Refining a minibinder against a Penicillium peptidylprolyl isomerase

The target was a peptidylprolyl isomerase from Penicillium, or possibly one domain of it. Such enzymes interconvert the cis and trans forms of peptide bonds preceding proline.

Target sequence: MGVQRKIITRGSGGMPAIGDKISIHYTGWLYDAKKANKGFQGKQFDSSRTPGRGPLNVQIGVGQVIKGWDEAVQEMSLGEKSMLTITPDYAYGDKAVGKIPAGSTLIFEVELLKINDKSK

Starting binder, 67 residues: DVKAKDVSRDDFKKLIKELRKALKAGDAAAIRKKLSPFRKSTFEELVNKYPDDISPMEYPTFASFIN

This is the structural model for those sequences.
Amino acid sequence: MGVQRKIITRGSGGMPAIGDKISIHYTGWLYDAKKANKGFQGKQFDSSRTPGRGPLNVQIGVGQVIKGWDEAVQEMSLGEKSMLTITPDYAYGDKAVGKIPAGSTLIFEVELLKINDKSK
Amino acid sequence: DVKAKDVSRDDFKKLIKELRKALKAGDAAAIRKKLSPFRKSTFEELVNKYPDDISPMEYPTFASFIN
């Protein structure tokens, strides 16, 4: 439980190690059980692809992102695009954060664009 | 320590724009310096006070630079 990953597009490079610098594009939705035919994608709460934004640049595995990302992205290969389903305990828990209600399960589409100096 | 009640929306917008620029540049020292007046709880409060000015994924990233 915690985080489930479904690959949309396979990557071809290596995987990030703890502490690696990565660049990720993402879009996030609240989980909506009524949207099974849309991959349970409810209301969109965030996207790095919004005009004026760019990829999120972080170190992976060191708590700079939610736990579900820290765990799942280390299993992704460079260039991979995947859907992540993340339970609250691997996301924001019982705290509300901006547009995300307390206790929310989240759906993310993530694309791993760069690991350290290597780009897809 | 800065209190959330003392941070206007314009102050917060400016802070977030500066943090985004520093993050894009990979300048962790600049991020830590700009966030040094804040406790994590204060930053969380501001994120919820001004939800249209920061994304939820940016919150844990920036918060990770606060002691």

The site on the target combined aromatic residues (Tyr26, Phe45, Trp69, Tyr92 and Phe108) with aliphatic ones such as Val65 and Ile66. It also included the charged Asp46 and Arg53, the polar Gln64, and a loop stretch from Lys95 to Ile100.

Each round made replacements in the best design so far, called the reference. All structures and outcomes came from comparing computed models, and none was measured.

Round 1 introduced E58Q+Y59F and gave a poorer predicted binder. In the binder's fourth helix, Glu58 had formed a salt bridge with target Arg53, which the neutral glutamine only grazed. Phenylalanine kept the tyrosine's packing against target Val97, so the lost charge pair was the likelier cause.

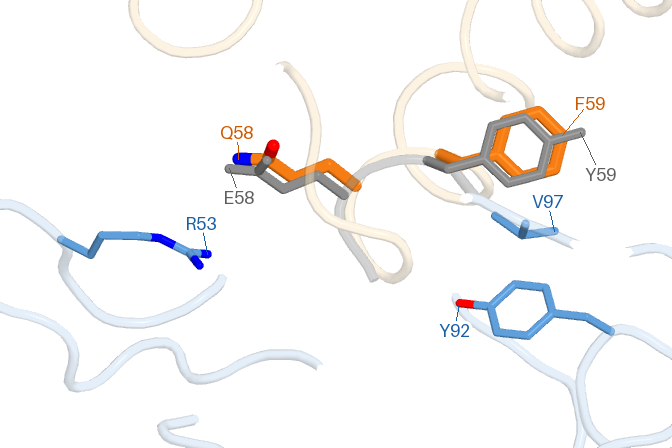
E58Q+Y59F near target Arg53, Tyr92 and Val97, with old side chains gray, new ones orange and target residues blue. The close-ups each come from a single predicted structure, whose polar contacts are dashed; the description keeps to bonds found in a majority of the models.

With P51L+T61Y, round 2 produced a far poorer predicted binder. The binder's loop residue Pro51 had rested on target Gly98, while Thr61 in helix 4 had packed against target Val58 and hydrogen bonded to the backbone of target Gln64. The variant could not be placed reliably. Tyrosine may have been too bulky, but neither replacement was tested alone.

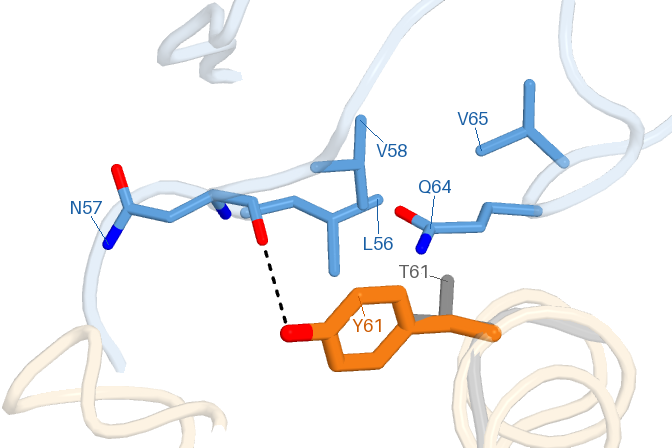
T61Y beside target Val58, Gln64 and Val65.

The D52E+F65L variant of round 3 was a poorer predicted binder. Either acid at binder loop position 52 only brushed target Lys99, while leucine lost most of the ring's contact with target Gln64. Binder Asn48 and Ser55 also lost hydrogen bonds, and new contacts from helix 1 apparently did not compensate.

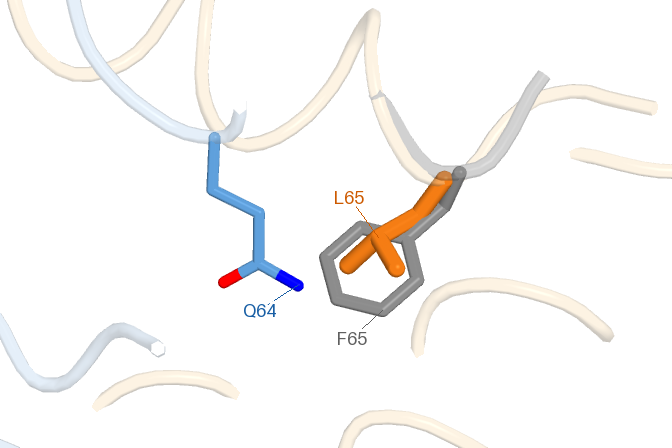
F65L beside target Gln64.

Round 4 combined S55T+E58D, yielding a poorer predicted binder. Binder Ser55, just before helix 4, had hydrogen bonded to target Tyr26 and Asp46, whereas threonine merely lay against the latter. Aspartate kept the charge at position 58 but lost the salt bridge to target Arg53, suggesting that reach mattered too.

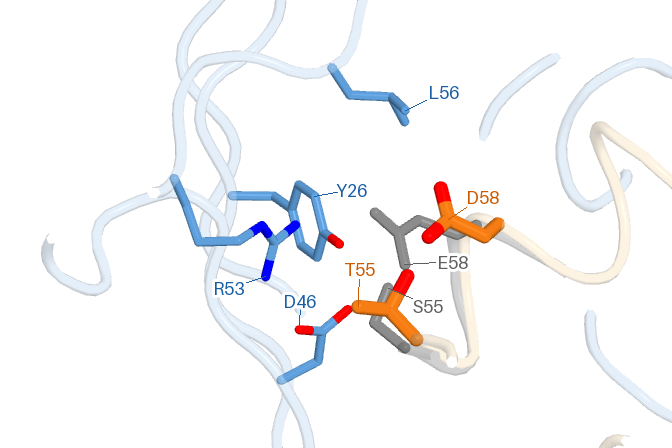
S55T+E58D among target Tyr26, Asp46, Arg53 and Leu56.

In round 5, E44M+F65I made the design a poorer predicted binder. In helix 3, methionine exchanged a salt bridge with target Lys95 for packing on target Val97. Isoleucine lost the phenylalanine's contact with target Gln64 and found no lasting substitute. This round alone could not separate the two effects.

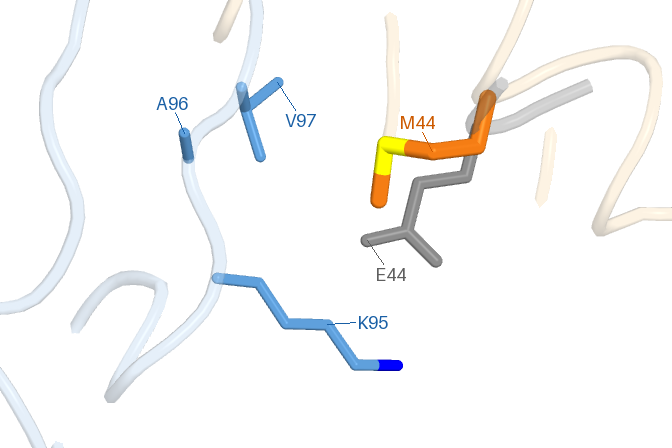
E44M beside target Lys95, Ala96 and Val97.

Round 6 introduced D10A+S55G and gave a far better predicted binder. Position 10, in helix 1, made no consistent target contact before or after. Glycine gave up the serine's hydrogen bonds to target Tyr26 and Asp46, binder Phe65 loosened from target Gln64, and binder Asp52 gained a salt bridge to target Lys99. These contacts did not readily explain so large a gain. Glycine may have let the loop adopt a more favorable backbone shape, although the alanine could also have contributed. Both replacements entered the reference.

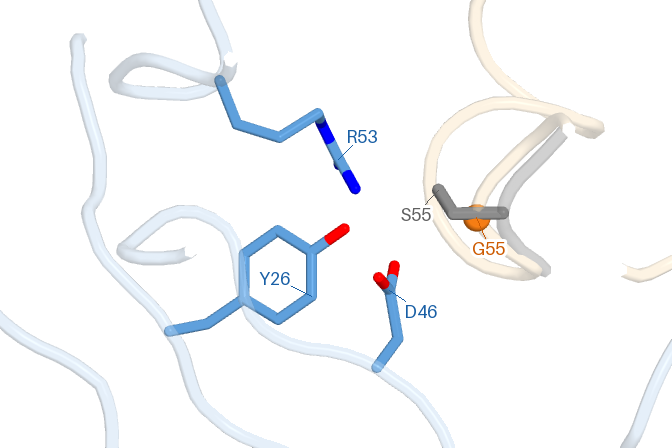
S55G near target Tyr26, Asp46 and Arg53.

R20Y+F65N, in round 7, resulted in a far poorer predicted binder. Arg20 in binder helix 1 had lain against target Arg53 despite their like charges, and binder Phe65 now only skimmed target Gln64. No dependable bound arrangement emerged, a larger effect than these modest contacts could explain.

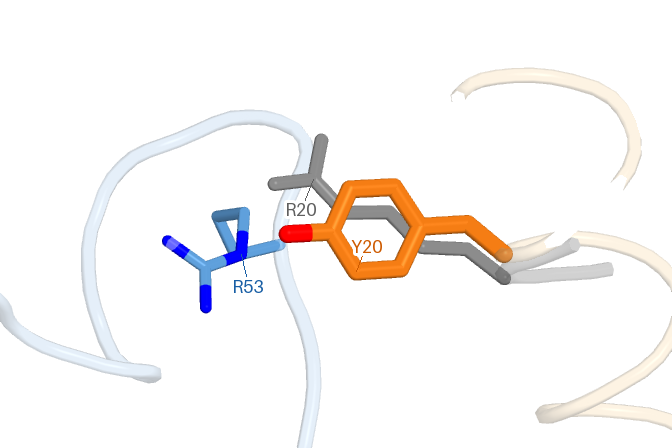
R20Y beside target Arg53.

Round 8 tested G55V+M57F, a far poorer predicted binder. Met57 in binder helix 4 had nestled among target Tyr26, Val65, Ile66, Trp69 and Phe108, but the variant's position on the target was uncertain. A rigid ring may not have fitted where flexible methionine did, or branched valine may have constrained the preceding loop.

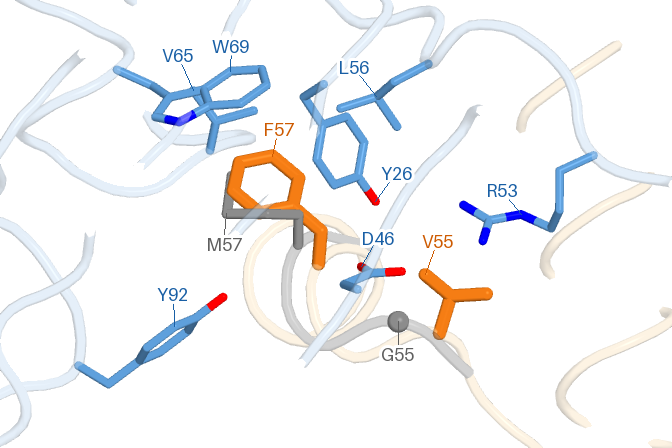
G55V+M57F among target Tyr26, Asp46, Val65 and Trp69.

In round 9, P60K made the design a better predicted binder. Proline in helix 4 had touched target Val65 and Tyr92, whereas lysine lay against Val65 and Ile66, presumably through its hydrocarbon stem. Target Tyr92 gained packing from binder Pro56 and a backbone hydrogen bond with binder Met57, and binder Lys24 gained a backbone hydrogen bond to target Asn57. Removing the proline may have helped the helix settle. The reference now carried D10A+S55G+P60K.

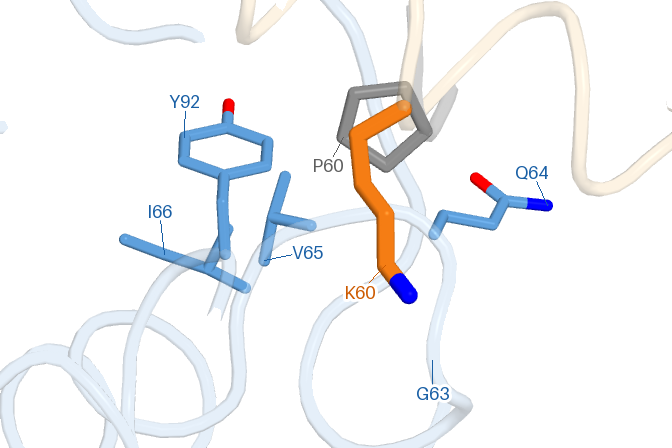
P60K near target Val65, Ile66 and Tyr92.

P56Y, in round 10, gave a comparable predicted binder. At the start of helix 4, proline had packed against target Phe45, Asp46, Tyr92 and Ile100. Tyrosine kept the packing on Phe45 and Ile100 and reached target Val97, Gly98 and Lys99. The broader contact brought no clear benefit, and proline was retained.

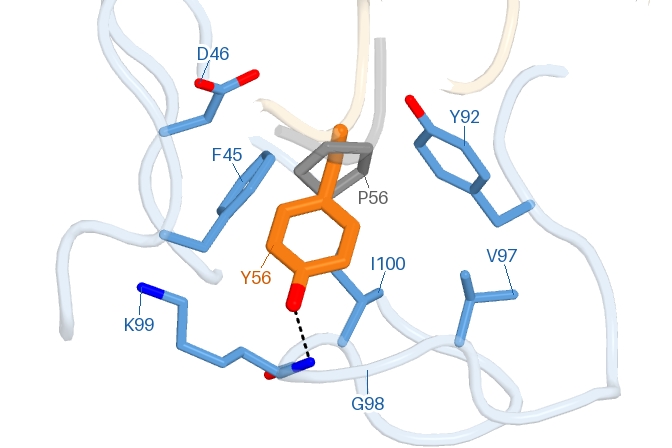
P56Y beside target Phe45, Tyr92 and Val97 through Ile100.

Round 11 reversed a charge with E44K, and the variant was about as good a predicted binder as the reference. A salt bridge to target Lys95 became a pairing of like charges, so that bridge probably contributed little, as is common where water screens charges. Glutamate stayed.

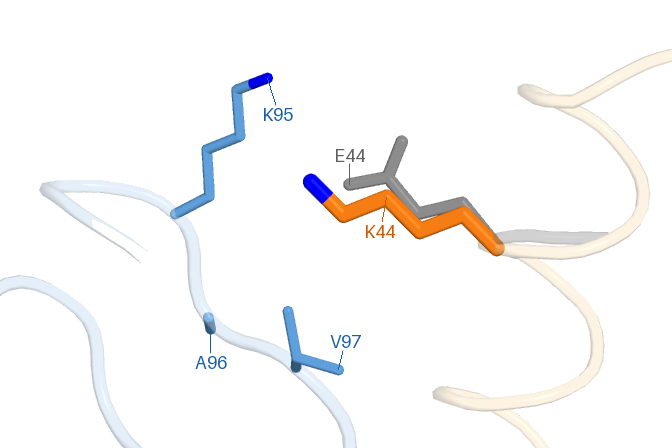
E44K beside target Lys95, Ala96 and Val97.

The M57K variant of round 12 was a far poorer predicted binder. Lysine still touched target Tyr26, Trp69 and Phe108 but lost Val65 and Ile66. Although similar to methionine in length, it ends in a charge that is costly to bury. This single replacement suggested that the pocket needed a nonpolar occupant.

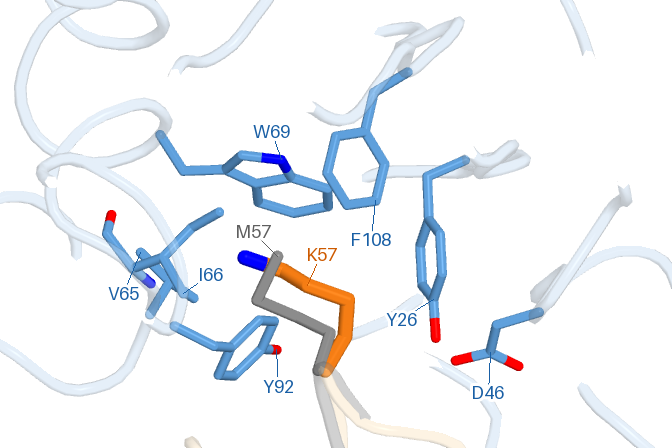
M57K among target Tyr26, Val65, Ile66, Trp69 and Phe108.

Round 13 paired L23P+N48G, producing a far poorer predicted binder. Binder Leu23 had packed against target Asn57, and binder Asn48 had hydrogen bonded to the backbone of target Gly98. Both contacts vanished. Proline and glycine also tend to destabilize helices, so helices 1 and 3 may have suffered.

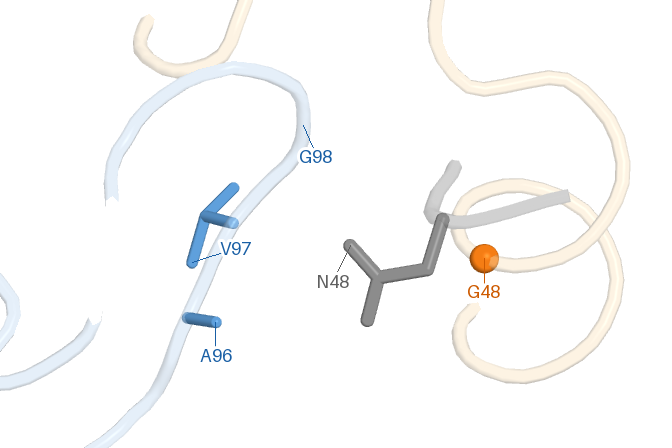
N48G near target Ala96, Val97 and Gly98.

With R20Q+N48T, round 14 gave a poorer predicted binder. Glutamine removed the like charge near target Arg53 but also the packing against it, and threonine lost the hydrogen bond to target Gly98. Binder Pro51 and Asp52 lost contacts with the same target loop, suggesting that this edge of the interface had loosened.

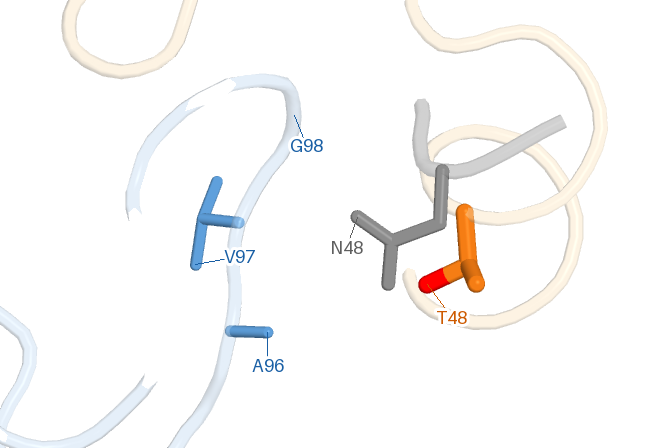
N48T near target Ala96, Val97 and Gly98.

D52A+E58R, in round 15, led to a far poorer predicted binder. The replacements removed the acids that had paired with target Lys99 and Arg53, respectively, and no trustworthy complex was obtained. Repulsion between the new arginine and target Arg53 may have added to the loss.

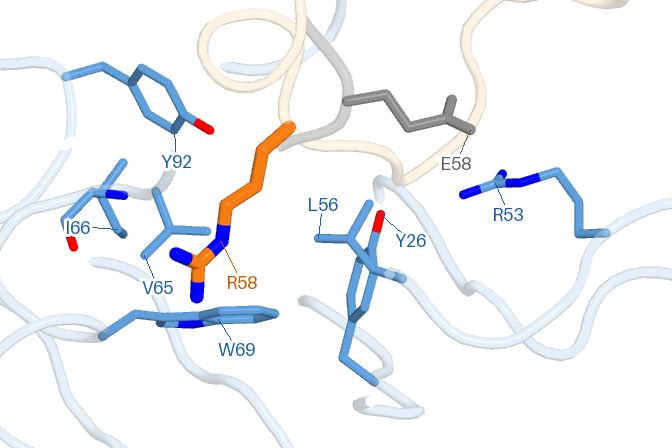
E58R, with the variant laid onto the earlier design's pose, near target Tyr26, Arg53 and Leu56.

Round 16 tested P56I+K60S, a similarly good predicted binder that was not adopted. Isoleucine kept most of the proline's packing and added target Val97. Serine traded the lysine's contacts with target Val65 and Ile66 for packing and a hydrogen bond on target Tyr92. Either both changes were tolerated or their effects cancelled.

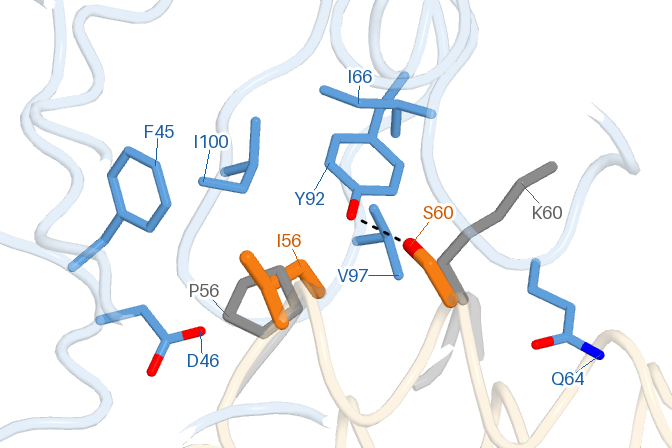
P56I+K60S among target Phe45, Ile66, Tyr92, Val97 and Ile100.

In round 17, E44Y+K60N gave neither a clearly better nor a clearly poorer predicted binder, and the reference stood. In place of the salt bridge, tyrosine lay against target Lys95 and Ala96 and hydrogen bonded to the latter's backbone. Asparagine kept contact with target Val65 and, like serine, bonded to target Tyr92. The gain in round 9 may therefore have owed more to losing proline than to adding lysine.

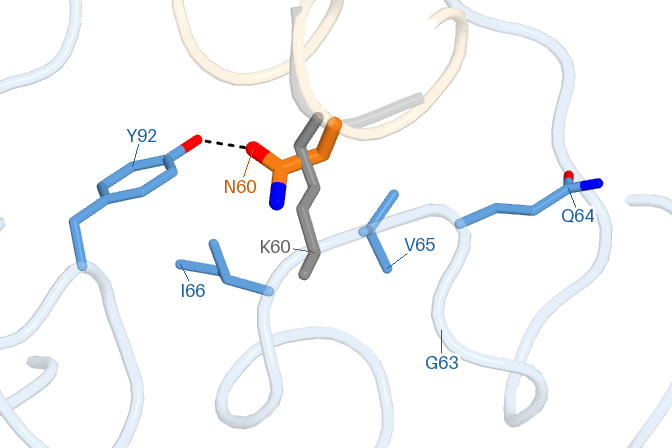
K60N near target Val65, Ile66 and Tyr92.

The best design overall carried D10A+S55G+P60K and was a far better predicted binder than the starting one, with a confidently modelled interface.

Final sequence: DVKAKDVSRADFKKLIKELRKALKAGDAAAIRKKLSPFRKSTFEELVNKYPDDIGPMEYKTFASFIN

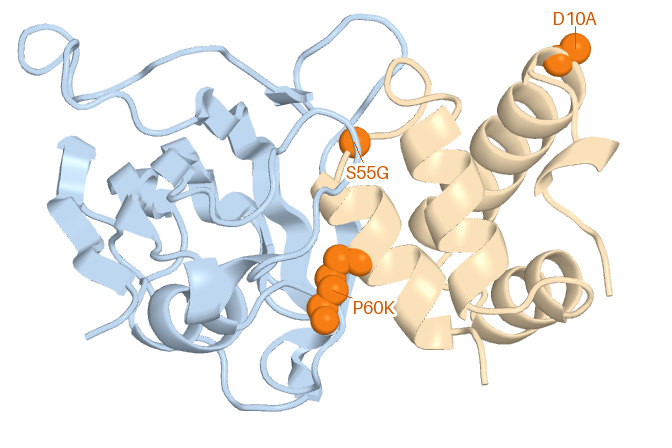
The final complex, with the target pale blue, the binder pale orange and side chains that differ from the start as orange spheres.

For this target, the predictions favored an interface centered on binder helix 4, with flexible, nonpolar Met57 in the aromatic pocket and Glu58 long enough to reach target Arg53. They favored glycine at binder position 55, adopted together with Ala10, and lysine over proline at 60, where serine and asparagine also appeared acceptable. Binder position 56 accepted proline, tyrosine or isoleucine, and position 44 did not need its negative charge.

On the weaker evidence of paired replacements, the predictions also favored keeping the binder's hydrogen bonding Asn48 and Thr61, and the packing side chains of Arg20, Leu23 and Phe65. The clearest thing to avoid was a positive charge at binder position 57. Shortening, neutralizing or reversing the acid at 58, branching at 55, and placing helix breakers at 23 and 48 all accompanied poorer predicted binding as well.